Side-chain swaps in an antibody Fv modelled against a phage head-tail adaptor

The target is a head-tail adaptor from a Pseudoalteromonas phage, a type of protein that helps join the capsid to the tail, and the sequence used may cover only one domain. The site is a surface of strands, with neighbouring loops and a short helical stretch, that mixes charged and nonpolar side chains.

Target sequence: MYRLRASQKRHRAKLFNEEKVQGKRGDSKKLVLLSTVKGLFIKKRGDKDSTDSLEVSTAQATFSCDYRANFESVVCIEVGGIRYNVSDVTNVDLANVKLMFDLERNL

Starting Fv, heavy and light variable domains: VH: EVQLVESGGGLIQPGGSLRLSCSASEFPVEYHRMTWVRQAPGKGLEWVSIIYIKGSTYYADSVKGRFSISRDDSRNTLYLQMNSLRAEDTAVYYCARVRILWRGDYSYYRLAIWGQGTMVTVSS VL: QSALTQPPSASGSPGQSVTISCTGTRSDVGDISYVSWYQQHPGKAPKLIISEGSKRPSGVPARFSGSKSGNRASLTVSGLQTEDEADYYCSSDGSDGYSQVFGTGTKVTVL

A model of the two together, with the target as the first chain:
Amino acid sequence: MYRLRASQKRHRAKLFNEEKVQGKRGDSKKLVLLSTVKGLFIKKRGDKDSTDSLEVSTAQATFSCDYRANFESVVCIEVGGIRYNVSDVTNVDLANVKLMFDLERNL
Amino acid sequence: EVQLVESGGGLIQPGGSLRLSCSASEFPVEYHRMTWVRQAPGKGLEWVSIIYIKGSTYYADSVKGRFSISRDDSRNTLYLQMNSLRAEDTAVYYCARVRILWRGDYSYYRLAIWGQGTMVTVSS
Amino acid sequence: QSALTQPPSASGSPGQSVTISCTGTRSDVGDISYVSWYQQHPGKAPKLIISEGSKRPSGVPARFSGSKSGNRASLTVSGLQTEDEADYYCSSDGSDGYSQVFGTGTKVTVL
């Protein structure tokens, strides 16, 4: 898989990291804007569980952008004003060229 | 492939010291929370220590004051310095990469990437 | 001791279902509604099979499912297969916000 072409980077995304933990469970944790980038956002079809009612860890969308090492810590992405939780971060082909974020909507 | 490989385990007498290493491949340790988890022979999993991206460290009460977690970002390696070792520290030691799942005011840890472990035996 | 209690063993024949409970028994464990479940074969590292109480990572067979009710989480292995014979651990965040608490472990035997 090759570098994203400029024509593919149509979507602006705000990339957020988690900052600081204070004692109690999750208390005082905050999202901090790490960067705003252009990339490729692909919304996956809302695939209902095909054979049973078990929840499956299936990304509802993906966002891809140029690789930067500090983006591996990203926990949340905002695209088109909609905030998505990051369920996984993939360095595509381990090549340090493209990152892909698997995204889930936190309803 | 994304990998973690532990090394530095071995046989040591009580009161001795040992440093474990965890070498990471294909991801930068400095941008992930990293943790040590141990398992005594025939026993369950026990969390040992965690290091945060900004360098804060935390320890289980059973090892606090004796163990020190650190990392060397230039070597892409996590360490566990174990001092004043006791027989009950005998275990396989795993390193693992923490994935944080954000849920508003809460976040949850997920340990999907583990090393294969290194055995530490503390015996007189 | 561990603040997450599991039965020490469970068994079933191939094709049957096995359910493993995970119960929070101490105040130093946080809300167990969103525990993770790990599978461990002998001599191997643990493998994450359920996160957030019920979500299955990519590549984990659909016969593994998680659920929760009150102060109890459950892992169900349906359509039991011989390779499901392993130790299973639940895990939750500690109430301190940085530690991990692992359950006491359950050995699943396929008869």

All structures and outcomes described here are model predictions, and none comes from an experiment. Residues are numbered sequentially along each chain, not by an antibody scheme. Fv residues are labelled heavy or light, and their partners belong to the target.

In the starting model, the heavy CDR-H3 loop lies against the target's strands, CDR-H1 meets the helical stretch, and light CDR-L2 sits near target Glu104. This Fv is the first current lead. Each design is made from the current lead and compared with it, and its swaps carry forward only if it ranks higher.

The first design has glycine in place of heavy Tyr31 and phenylalanine in place of heavy Tyr108, and it is predicted to diminish binding. Heavy Tyr31, in CDR-H1, rests against target Ala69 and Asn70, while heavy Tyr108, in CDR-H3, has no lasting contact. The altered Fv cannot be placed reliably on the target. Glycine removes a packing surface and loosens the backbone, which is a plausible cause, but the two swaps are not tested separately.

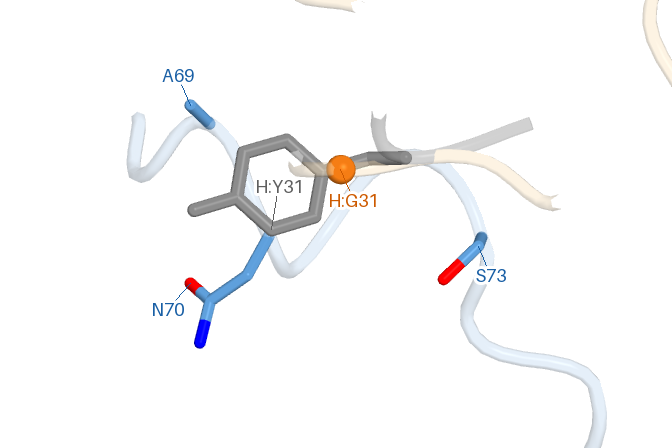
Glycine in place of heavy Tyr31 near target Ala69, Asn70 and Ser73, with the old side chain gray, the new residue orange and target residues blue. Throughout, dashed lines are the polar contacts of just the one model drawn; the text goes by what most predictions agree on, which may be fewer bonds.

Threonine in place of heavy Ser107 is expected to reduce affinity. This CDR-H3 serine hydrogen-bonds to target Glu18 and Lys29, and with threonine the model finds no dependable binding arrangement. Because threonine keeps the hydroxyl, the likely difficulty is its extra methyl group, which may crowd the site or turn the hydroxyl away.

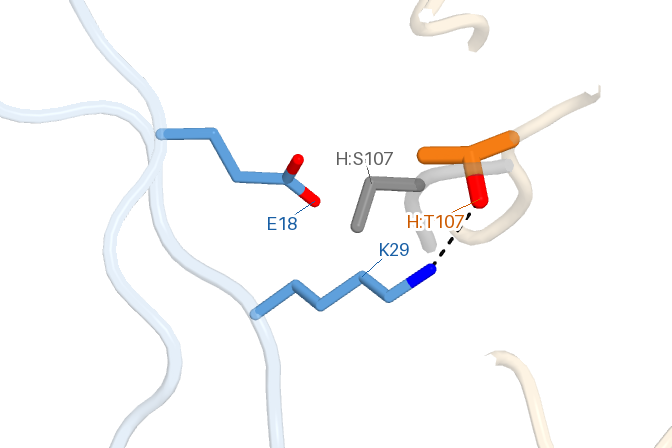
Threonine in place of heavy Ser107, with target Glu18 and Lys29.

With proline in place of light Ser95, predicted affinity is higher. Neither residue makes a steady contact from this CDR-L3 position. Elsewhere, heavy Arg33 trades its salt bridge with target Glu18 for hydrogen bonds to Asn17 and the Glu18 backbone. Proline may stiffen the loop, though the contacts do not establish a cause. This design becomes the current lead.

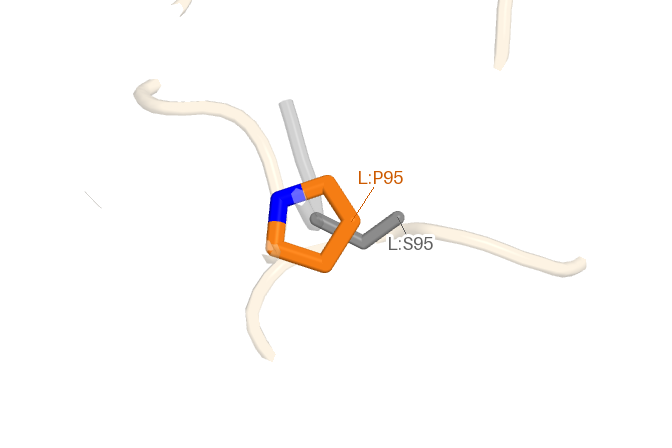
Proline in place of light Ser95, with no target residue close enough to draw.

Leucine in place of heavy Phe27 is predicted to impair binding severely. The phenylalanine only grazes target Glu72, yet without it the placement of the Fv becomes uncertain. An aromatic ring here commonly packs into the antibody itself and supports CDR-H1, so the loss may reflect a change in loop shape.

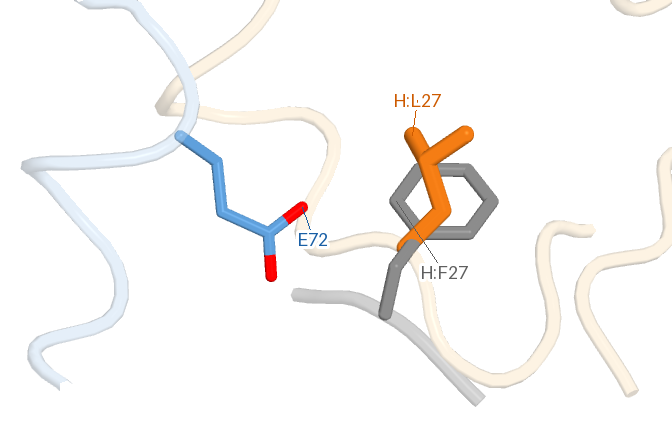
Leucine in place of heavy Phe27, beside target Glu72.

Asparagine in place of light Ser58 leaves predicted affinity essentially unchanged. Neither small polar side chain engages the target from this part of CDR-L2. A backbone hydrogen bond between heavy Trp102 and target Asn85 disappears at no evident cost. The current lead keeps its serine.

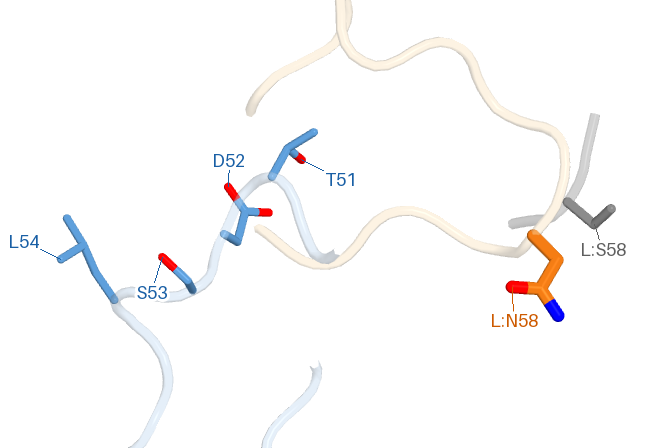
Asparagine in place of light Ser58, with target Thr51, Asp52, Ser53 and Leu54.

Aspartate in place of light Tyr98 is expected to enhance affinity. The CDR-L3 tyrosine merely brushes target Lys20, whereas aspartate forms a salt bridge with it. Heavy Arg33 also recovers its salt bridge with target Glu18, while losing the bond to Asn17 and coming near the like charge of Lys29. The gain probably comes from giving the lysine a complementary charge, and the swap joins the current lead.

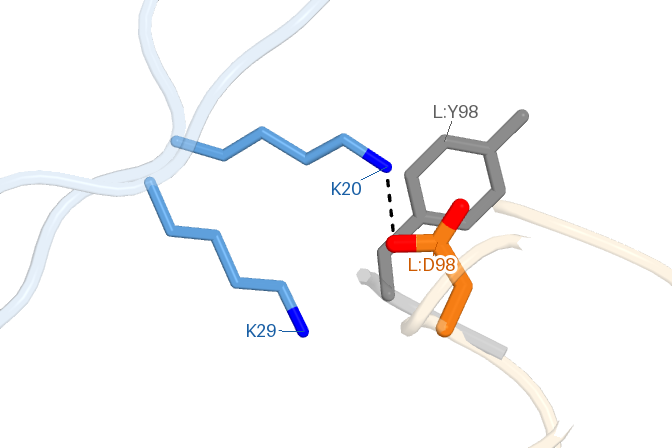
Aspartate in place of light Tyr98, with target Lys20 and Lys29.

A design with tyrosine in place of heavy Phe27 and leucine in place of heavy Arg103 ranks far lower. Tyrosine touches target Glu72 as lightly as phenylalanine does. In CDR-H3, however, the arginine's salt bridge with target Glu104 gives way to a marginal contact between leucine and Asn85. A hydrogen bond gained between heavy Ser107 and target Lys29 does not compensate. The lost charge pair is the most visible explanation, but heavy position 27 has already proved sensitive, so either swap could contribute.

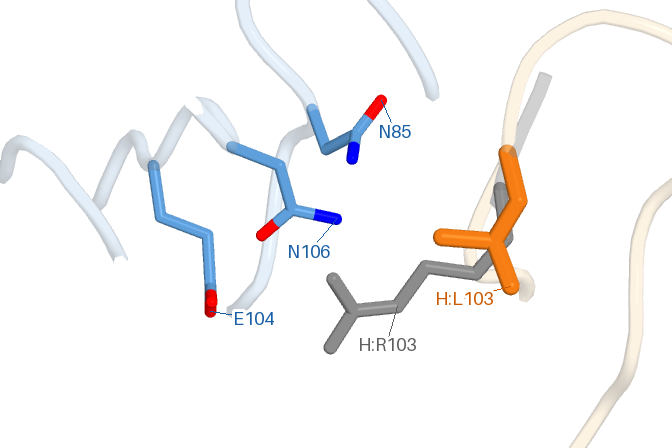
Leucine in place of heavy Arg103, with target Asn85, Glu104 and Asn106.

Predicted affinity is lower with aspartate in place of heavy Tyr58 and tyrosine in place of heavy Trp102. In CDR-H2, heavy Tyr58 lies against target Lys20 and hydrogen-bonds to Asp27, and aspartate exchanges both contacts for a salt bridge with Lys20. In CDR-H3, tryptophan covers target Leu31 and Val75, while the smaller tyrosine keeps only Leu31 and adds a backbone hydrogen bond to Asn85. Heavy Arg33 is also no longer near target Lys29. The lost aromatic packing may outweigh these gains, especially as Lys20 already has an acidic partner in the current lead, but neither swap can be blamed alone.

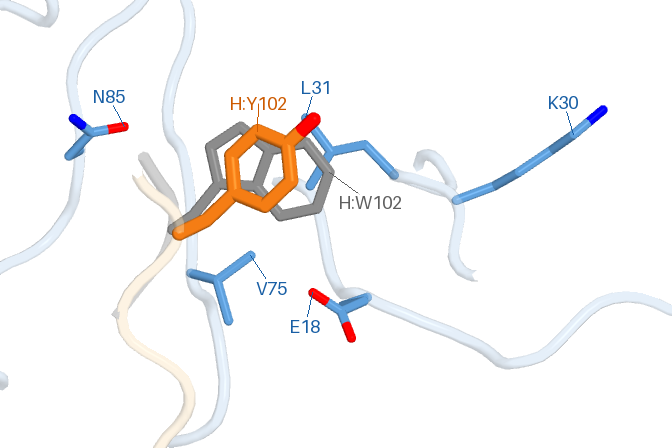
Tyrosine in place of heavy Trp102, with target Glu18, Lys30, Leu31, Val75 and Asn85.

Glutamine in place of heavy Glu30 ranks about level with the current lead. Neither side chain holds a contact with the target, so this CDR-H1 charge appears to matter little. The swap is not retained.

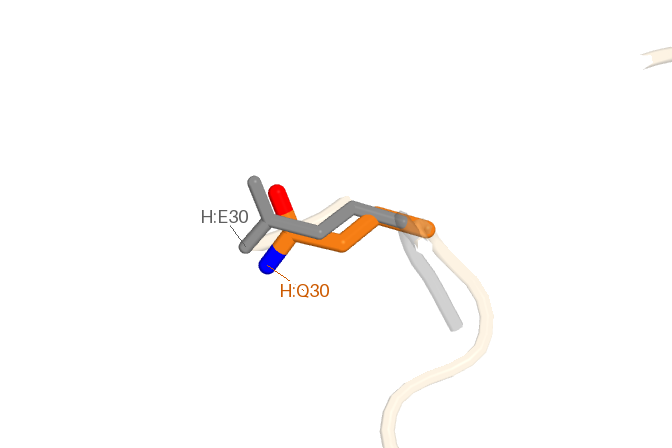
Glutamine in place of heavy Glu30, with no target residue within drawing range.

Together, valine in place of heavy Ile100 and arginine in place of light Pro57 are predicted to boost binding. The CDR-H3 isoleucine contacts target Glu18 and Val75, and the shorter valine keeps only the nonpolar partner, Val75. Light position 57, in CDR-L2, has no stable contact before or after. These contacts do not account for the gain or show which swap supplies it. Both enter the current lead.

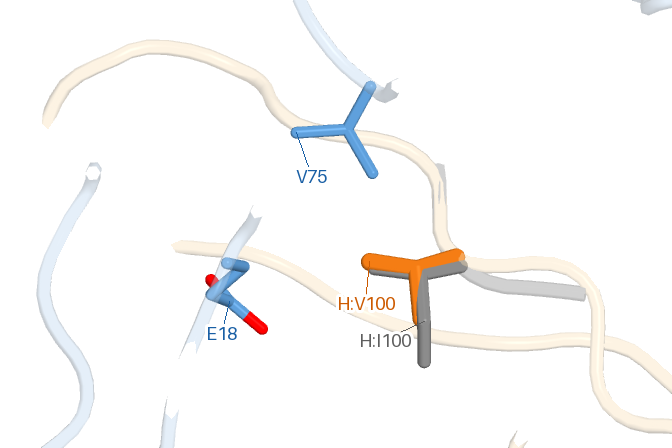
Valine in place of heavy Ile100, with target Glu18 and Val75.

Restoring serine in place of light Pro95 makes no appreciable difference to predicted binding. Again, neither residue engages the target. The earlier benefit of proline may therefore depend on the surrounding sequence or reflect variation between predictions. Proline stays in the current lead.

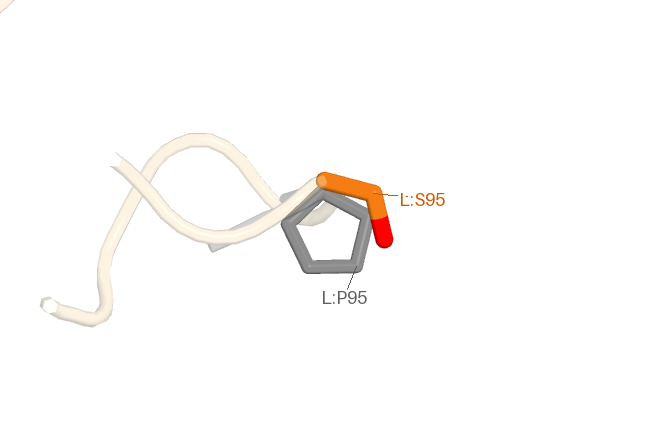
Serine in place of light Pro95, with no target residue near enough to show.

The design with threonine in place of heavy Pro28 and histidine in place of heavy Tyr106 ranks higher. The CDR-H1 proline only skims target Tyr67, Ala69 and Glu72, while threonine hydrogen-bonds to Glu72 through both backbone and side chain. This makes chemical sense, since proline has neither a backbone NH nor a hydroxyl to offer. Heavy position 106, in CDR-H3, has no steady contact with either side chain.

The Fv also shifts on the target. Heavy Tyr31 gains packing against Glu72 and Ser73, and heavy Tyr52 gains a hydrogen bond to Lys29. Heavy Arg33 and Arg99 lose their bonds to the backbones of target Glu18 and Val74, respectively, and heavy Trp102 leaves Val75. Threonine is the more obvious contributor, but it is not tested alone. Both swaps carry forward.

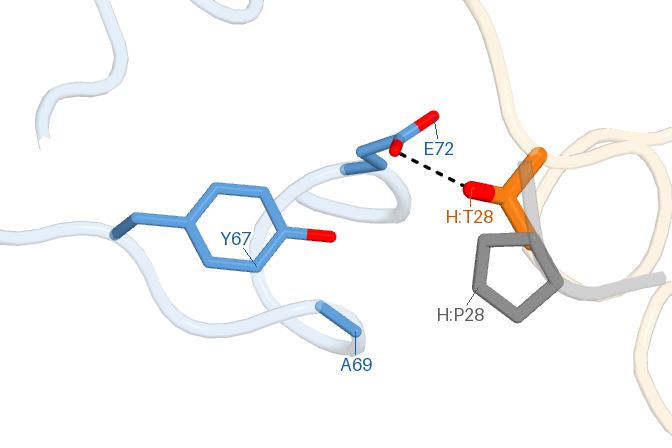
Threonine in place of heavy Pro28, with target Tyr67, Ala69 and Glu72.

Aspartate in place of heavy Ser107, combined with alanine in place of light Ser33, is expected to reduce affinity sharply. In the current lead, heavy Ser107 hydrogen-bonds to target Glu18 and lies against Lys29. Aspartate forms a salt bridge with Lys29 but also brings a negative charge next to Glu18. Light position 33, in CDR-L1, makes no lasting contact either way. The Fv moves, and heavy Arg99 regains its bond to the target Val74 backbone but leaves Ser87. Heavy Val100 loses Val75, and heavy Gly104 loses its backbone hydrogen bond to Arg83. Repulsion from Glu18 is a reasonable explanation, although an effect of the alanine cannot be excluded.

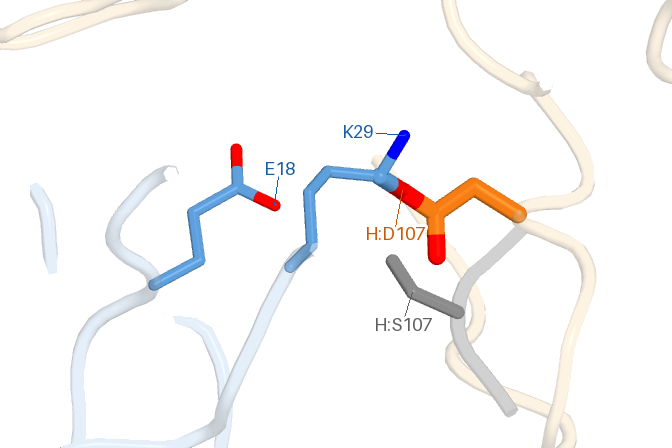
Aspartate in place of heavy Ser107, with target Glu18 and Lys29.

Leucine in place of heavy Ser107 is predicted to diminish binding greatly. It packs against target Glu18 and Lys29 but cannot supply the serine's hydrogen bond. Heavy Tyr52 and Tyr58 lose their hydrogen bonds to target Lys29 and Asp27, respectively. In exchange, heavy Tyr109 engages Lys29, heavy Arg99 bonds to the Val74 backbone, and heavy Arg33 is no longer close to Lys29. Taken with threonine and aspartate, the result suggests that this spot between opposite charges suits a very small, uncharged hydrogen-bonding side chain.

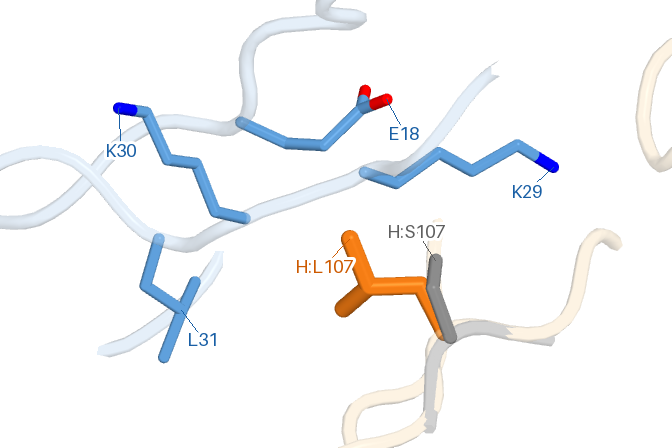
Leucine in place of heavy Ser107, with target Glu18, Lys29, Lys30 and Leu31.

The best design overall is thus the current lead, which carries heavy Thr28, Val100 and His106 and light Arg57, Pro95 and Asp98. It ranks far higher than the starting Fv, and its interface is predicted with confidence. In this model, light Arg57 forms a salt bridge with target Glu104, a contact not seen when the arginine is introduced, and heavy Arg103 no longer does so.

Final Fv sequence: VH: EVQLVESGGGLIQPGGSLRLSCSASEFTVEYHRMTWVRQAPGKGLEWVSIIYIKGSTYYADSVKGRFSISRDDSRNTLYLQMNSLRAEDTAVYYCARVRVLWRGDHSYYRLAIWGQGTMVTVSS VL: QSALTQPPSASGSPGQSVTISCTGTRSDVGDISYVSWYQQHPGKAPKLIISEGSKRRSGVPARFSGSKSGNRASLTVSGLQTEDEADYYCSSDGPDGDSQVFGTGTKVTVL

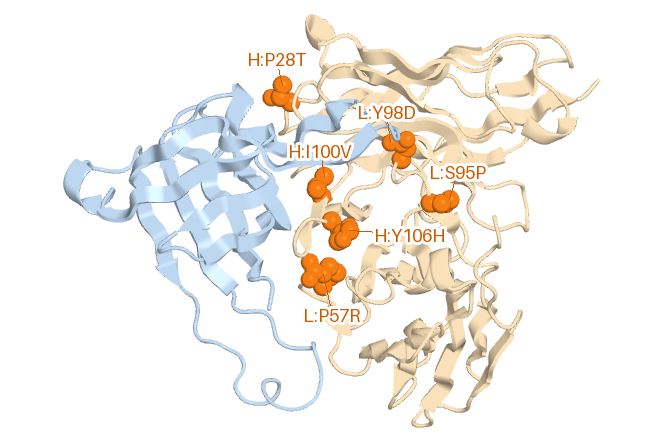
The whole final complex, with the target pale blue, the Fv pale orange and side chains that differ from the start as orange spheres.

Against this target, the predictions favor a CDR-H3 that fits closely along the strands. It has a large aromatic at heavy 102 against target Leu31 and its neighbours, a compact nonpolar residue at heavy 100 against Val75, and serine at heavy 107 beside Glu18 and Lys29. At the helical stretch, they favor hydrogen-bond donors at heavy 28 and 32 for target Glu72 and a tyrosine at heavy 31 for packing, with phenylalanine kept at heavy 27. Target Lys20 is well served by an acid at light 98 and a tyrosine at heavy 58, while Glu18, Glu19, Asp88 and Glu104 meet basic side chains at heavy 33, 54 and 97 and light 57. Several of these preferences rest on paired swaps or modelled contacts alone. The predictions argue against adding bulk or negative charge at heavy 107, stripping aromatic rings from the interface, and assuming that a new salt bridge will repay lost packing or a nearby like charge.